Interviewer: The target is 5-hydroxyisourate hydrolase from Actinomycetota: MSKLSTHILNTSNGLPAAGVKVTYRANGVIVASALTNSDGRVENLLNGAALTTGKHTLTFEVSGYFAAQEQESFFSDINVDFLVNDLNRNYHVPLLLSPFSFTTYRGS

The starting nanobody, numbered sequentially, is: QLQLVESGGGLVQAGGSMRLSCAASGTLDNHFLGWHRQAPGKQRELVAKIVLGTIYYDDSVKGRFTISRDNTKNTVYLQMNSLKVEDTAVYYCAALDLDPLRKWYWGQGTQVTVSS

Backbone model:
């Protein structure tokens, strides 16, 4: 069965970003929410649901994470929309996170 | 294992310039490349990065510092101009494997001391 995963790394300090809430939506409908673990990961956001075609969204609630570190930051939520056309593969969407910039890409 | 070794640090007068080098033991393709620094009593912070064709600078160094790379030498540079006392820190070269492991590799650091 397909997996949808993420990995959040704090590129300011070089540590995994633990405790970040990630919400997954498929075609606008919430499928799951989870907190990143101690390694900054959510291993599968499908949560038993079948992967569907169309528009998918990960929402990273990062303001609370930076506030807990007593760090000024620019972002409140980061939304990443991506298309799913191949239902027979895994999807991994890493987030390289700093207080005033981020990078995301399709990983493996 | 990728190894990173910084060089070029030392003592410099405020307003001066210095170039840091980071030699890698292997290719730096497909990596986040960064310079970080840690001043006494402060947390390590990102100074500059190159990732997926994009360069970023912390606001405190914009216009003064330039990150660059030489792929033929597997080397990353940080050119530092118009240095200020608050730039005093240990500077670390960092590489992050973007795929598949997202594993950090850090140098041992090089001291930069800016005197007034």
């Amino acid at each position: 069965m397909s997996k949808l995963s993420t990995h959040i790394l704090n590129t300011s300090n070089g540590l995994p970003a633990a405790g970040v809430k990630v919400t997954y939506r498929a075609n606008g409908v919430i499928v799951a929410s989870a907190l990143t673990n101690s390694d900054g990961r959510v291993e599968n956001l499908l949560n038993g649901a079948a992967l569907t075609t169309g528009k998918h969204t990960l929402t990273f609630e990062v303001s609370g994470y930076f506030a807990a570190q007593e760090q000024e930051s620019f972002f409140s939520d980061i939304n990443v929309d991506f298309l799913v056309n191949d239902l027979n593969r895994n999807y991994h969407v890493p987030l390289l996170l700093s207080p005033f910039s981020f990078t995301t890409y399709r990983g493996s | 294992q990728l190894q990173l070794v910084e060089s070029g640090g030392g003592l410099v007068q405020a307003g001066g310039s210095m170039r840091l080098s980071c030699a890698a033991s292997g290719t730096l393709d497909n990596h986040f490349l960064g310079w970080h620094r840690q001043a006494p009593g402060k947390q390590r912070e990102l100074v500059a990065k190159i990732v997926l064709g994009t360069i970023y600078y912390d606001d405190s160094v914009k216009g003064r510092f330039t990150i660059s790379r030489d792929n033929t030498k597997n080397t990353v540079y940080l050119q530092m101009n118009s240095l200020k006392v608050e730039d005093t820190a240990v500077y670390y070269c960092a590489a992050l494997d973007l795929d598949p492991l997202r594993k950090w590799y850090w140098g041992q650091g090089t001291q930069v001391t800016v005197s007034s």

Designer: Every structure and outcome here is computed, and no binding has been measured.

Interviewer: What does the binder edit L96V do?

Designer: Binder L96, in CDR3, rests against target L9 and L96. Valine is predicted to weaken binding. No reliable pose emerges, but the shorter side chain may lack reach in this parent.

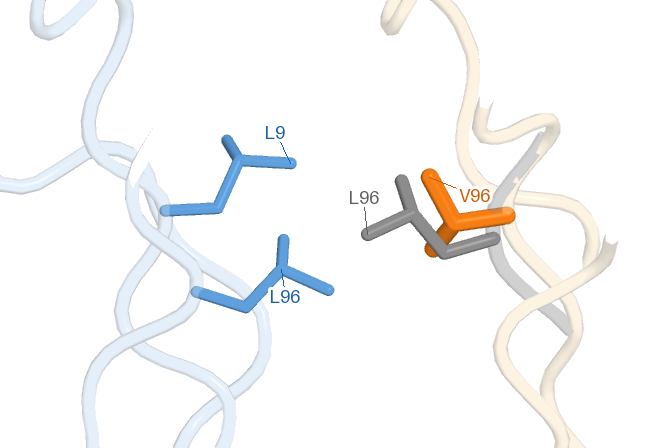
L96V beside target L9 and L96, with the old side chain gray, the new orange and target residues blue. In every panel, a dashed line is a polar contact in that particular model; the text goes by what most predictions agree on, which may be fewer bonds.

Interviewer: And R102S?

Designer: Binder R102 hydrogen-bonds to target H7 and H92 and touches L9 and P94, close to the target's like-charged R41. The candidate scores far below the parent. Its placement is uncertain; serine is probably too short to replace those contacts.

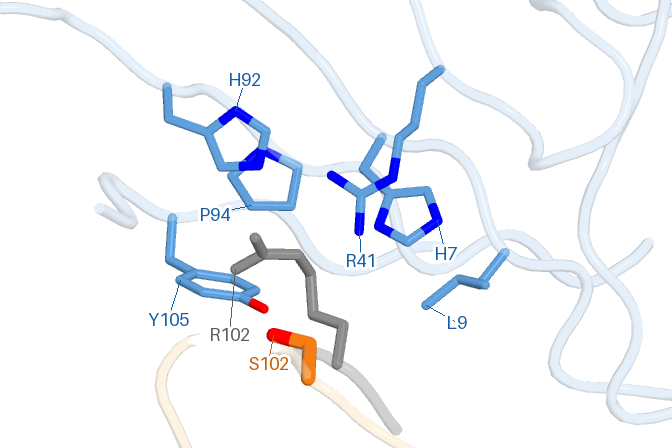
R102S overlaid on the parent's pose, near target H7, R41 and H92.

Interviewer: What about F32Y with K49Y?

Designer: Binder F32, in CDR1, contacts target T11 and L96, while K49, in CDR2, hydrogen-bonds to target S101. The pair is predicted to impair binding. There is no dependable pose, and neither edit can be singled out.

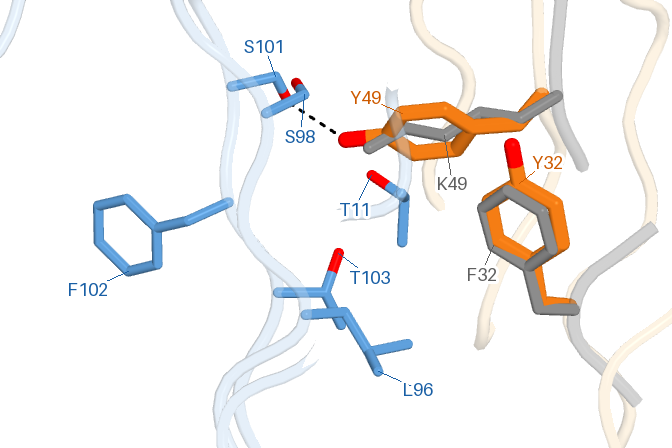
F32Y and K49Y near target T11, L96 and S101.

Interviewer: F32S with Y56N?

Designer: This replaces the same phenylalanine, plus a CDR2 tyrosine lying against target S101. It scores far below the parent. The contacts are unresolved, though losing two rings plausibly costs packing.

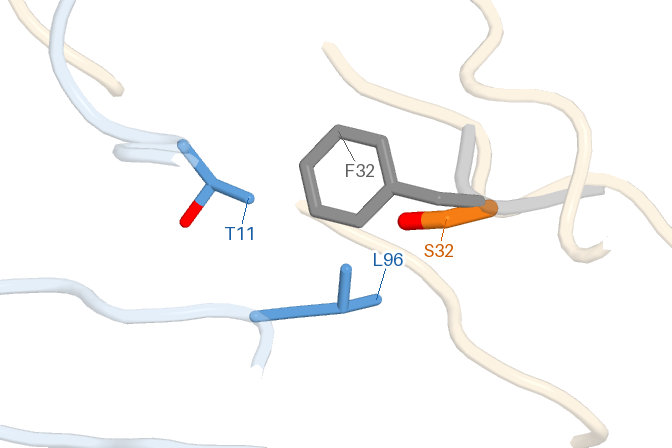
F32S overlaid on the parent's pose, beside target T11 and L96.

Interviewer: How do V51I, G53D, R102S and W104R fare together?

Designer: Besides R102's contacts, binder V51 touches target T103, G53 has no stable partner, and W104 covers target T11 and G14, hydrogen-bonding to the latter's backbone. Binding is predicted to weaken greatly. No clear pose results; replacing two CDR3 anchors may contribute.

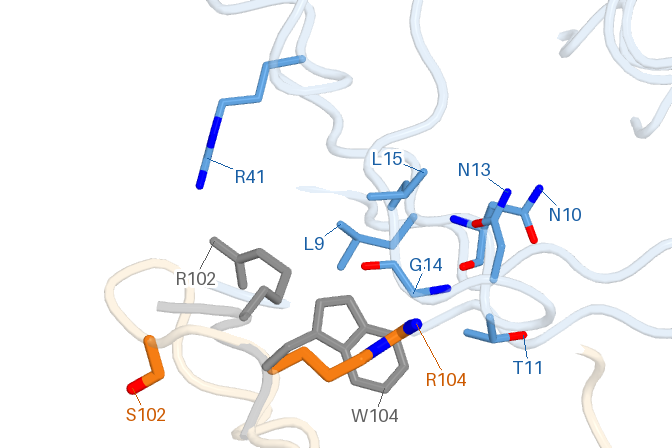
R102S and W104R overlaid on the parent's pose, near target T11, G14 and R41.

Interviewer: And V51M, Y56N, L101D and W104Y?

Designer: Binder V51, Y56 and W104 hold the contacts just described, while L101 grazes target R41. The candidate scores below the parent, still the starting design. Without a trustworthy pose, the cause stays open.

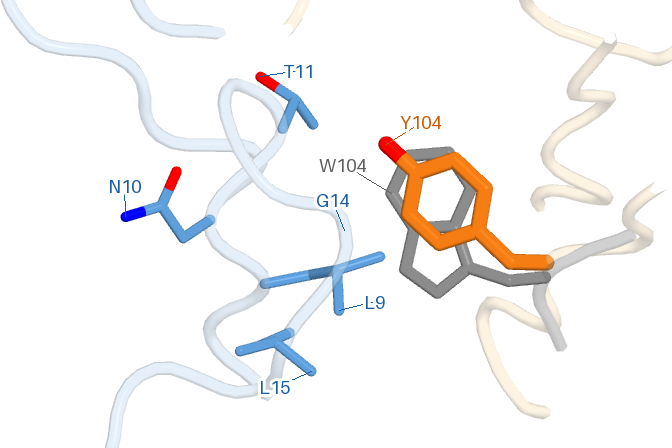
W104Y near target L9, T11 and G14.

Interviewer: What about Y56D, L96V, R102S and W104M?

Designer: The old residues touch, respectively, target S101, the L9/L96 patch, the H7/H92 region, and T11/G14. The combination is predicted to strengthen binding and becomes the parent.

The nanobody shifts. Its D56 has no steady partner, V96 touches target L9, S102's backbone hydrogen-bonds to target R41, and M104 meets target L15 and P16. Binder H36 and K49 lose their hydrogen bonds to target T11 and S101. Since L96V and R102S each score lower alone, their effects probably depend on the accompanying edits and altered pose.

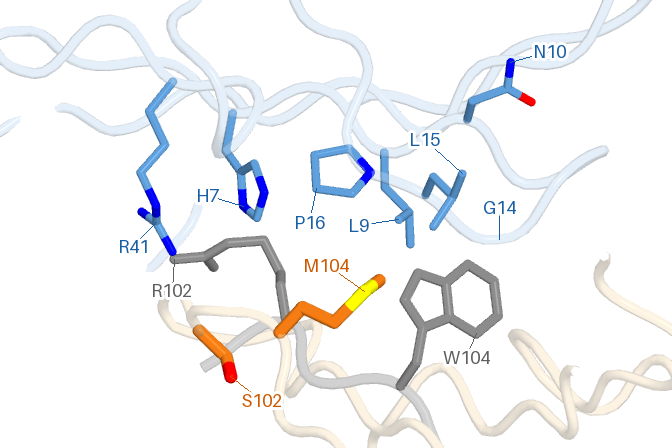
R102S and W104M near target L15, P16 and R41.

Interviewer: What if S102R restores the arginine?

Designer: Binder S102 bonds to target R41 through its backbone. The reversal scores below the parent. That bond survives, but binder L98 loses its hydrogen bond to target Y105 while binder H31 gains one. Repulsion from target R41 may contribute, though the mixed changes leave this unsettled.

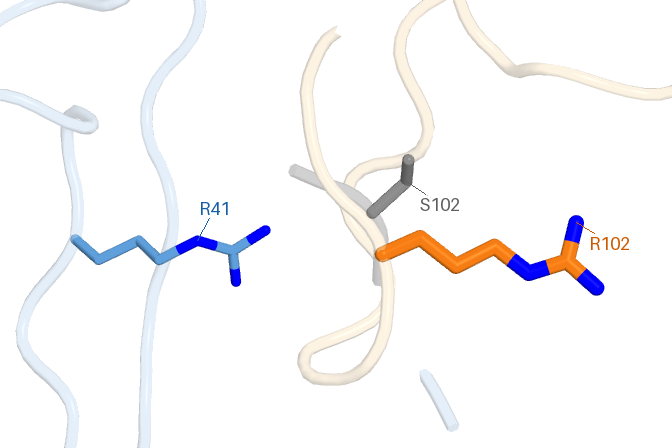
S102R beside target R41.

Interviewer: P100D with L101F?

Designer: In CDR3, P100 only brushes target H92, G107 and S108, and L101 touches target H7. The pair is predicted to improve binding and carries forward. Binder D100 forms a salt bridge with target R41. Binder F101 makes a backbone hydrogen bond to target H7 and nestles among H7, I8, L9, P94 and L96. Charge pairing, hydrophobic burial or both could be responsible.

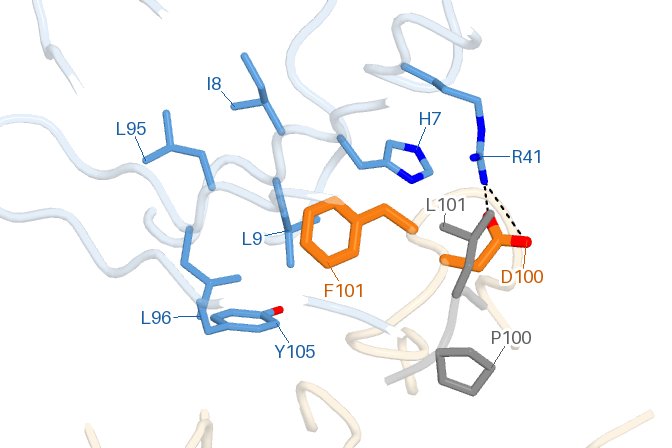
P100D and L101F near target H7, L9, R41 and L96, with the old binder overlaid on the new pose.

Interviewer: And K49W with M104W?

Designer: Binder K49 now touches target T11 and bonds to its backbone, while M104 lies on target L15 and P16. This candidate scores above the parent and replaces it. The pose moves again: binder W49 meets target S101, and W104 covers target L9, T11 and G14. Binder H36 regains its bond to target T11, and V51 its contact with target T103. Together, the edits may seat the nanobody more snugly.

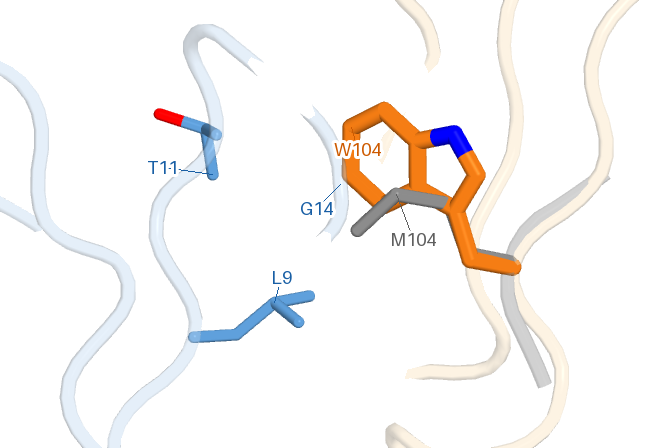
M104W near target L9, T11 and G14, with the old binder overlaid on the new pose.

Interviewer: What does F101L do here?

Designer: Binder F101 sits against target H7, L9, P94 and L96. Leucine is predicted to strengthen binding and is kept. It retains all those contacts except P94, suggesting that a smaller hydrophobic side chain fits this patch more comfortably.

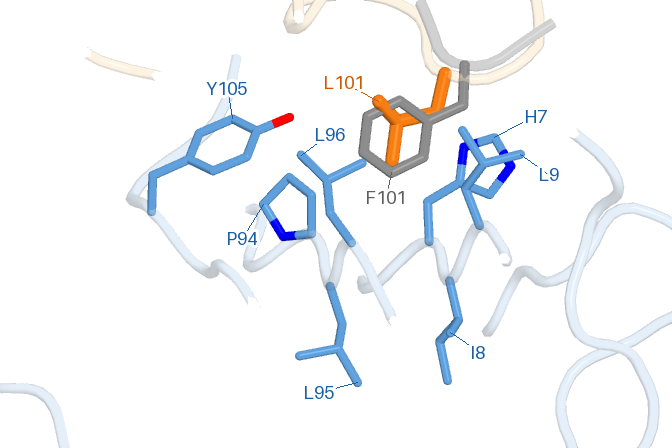
F101L among target H7, L9, P94 and L96.

Interviewer: And D100W?

Designer: Binder D100 pairs with target R41. Tryptophan is predicted to impair binding. It finds no lasting contact, so the lost salt bridge is the likely cause.

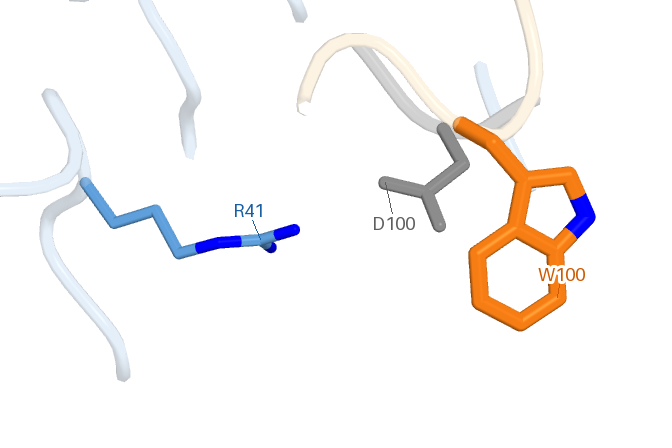
D100W beside target R41.

Interviewer: What about D99Q next door?

Designer: Binder D99 hydrogen-bonds to target S108. Predicted binding is essentially unchanged, and the parent stays. Glutamine only skims that serine, suggesting the bond contributes little.

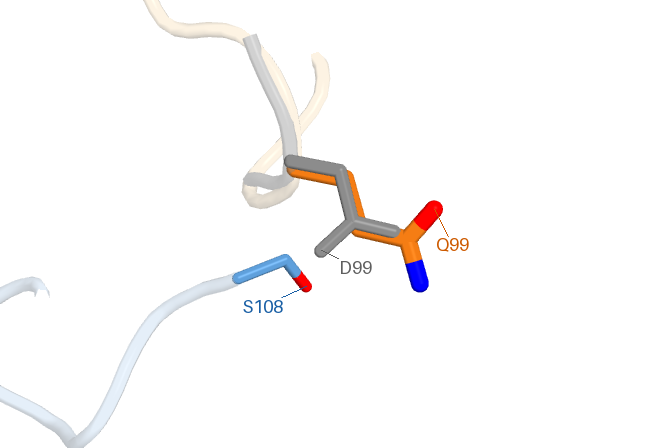
D99Q beside target S108.

Interviewer: W49Q with L101H?

Designer: Binder W49 now hardly reaches target S101, while L101 contacts target H7, L9 and L96. The candidate scores far below the parent. Yet hydrogen bonds appear, from binder Q49 and D56 to target S101, and from binder H101 to target H7 and Y105. Histidine keeps leucine's neighbours, so burying a polar ring against leucines may be costly, but neither edit is isolated.

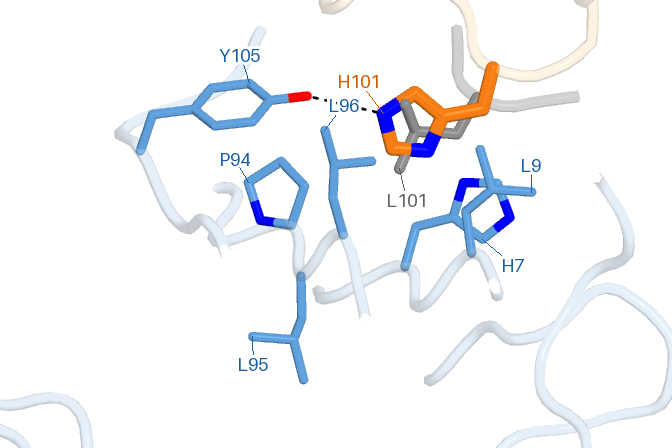
L101H among target H7, L9, L96 and Y105.

Interviewer: And L28F with V51I?

Designer: Binder L28, in CDR1, makes no consistent contact, and V51, in CDR2, touches target T103. The pair is predicted to weaken binding. Binder F28 stays unengaged, while I51 also reaches target L96. Crowding is possible, as is an indirect effect of L28F.

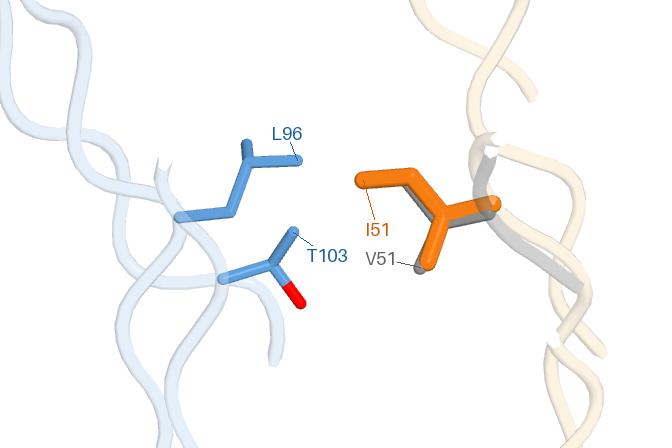
V51I beside target L96 and T103.

Interviewer: What about V51W?

Designer: It replaces that same valine against target T103, and is predicted to impair binding severely. Tryptophan touches target T103 and Y105, while binder L52 loses its contact with Y105. The bulky ring probably displaces its neighbour.

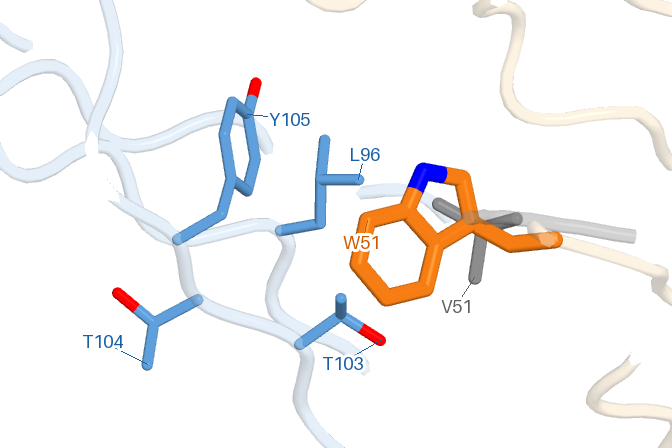
V51W near target L96, T103 and Y105.

Interviewer: Which candidate is best overall?

Designer: The parent left after F101L, which scores far above the start. It carries K49W, Y56D, L96V, P100D and R102S: QLQLVESGGGLVQAGGSMRLSCAASGTLDNHFLGWHRQAPGKQRELVAWIVLGTIDYDDSVKGRFTISRDNTKNTVYLQMNSLKVEDTAVYYCAAVDLDDLSKWYWGQGTQVTVSS

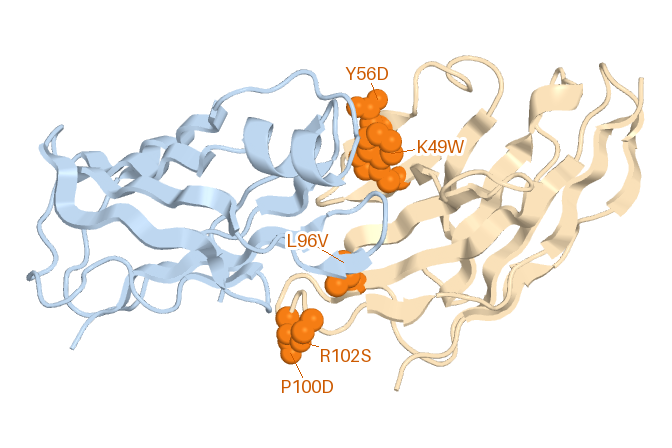
The final complex, with the target pale blue, the binder pale orange and side chains differing from the start as orange spheres.

Interviewer: So what does this target want from a binder?

Designer: The predictions favor hydrophobic cover for the target's strand residues L9 and L96 and its T11 to G14 loop, supplied by binder F32, V96, L101 and W104. At binder position 101, leucine is preferred over phenylalanine. They also favor aspartate at 100 facing target R41, and a compact valine at 51 against target T103, leaving binder L52 room to meet target Y105. Hydrogen bonds from binder H36 to target T11 and from binder L98 to target Y105 support this modelled interface.

They disfavor tryptophan at binder positions 51 and 100, and possibly a polar residue at 101, where extra hydrogen bonds guarantee nothing. Position 102 depends on context: arginine is favored in the starting design, serine once the pose has shifted.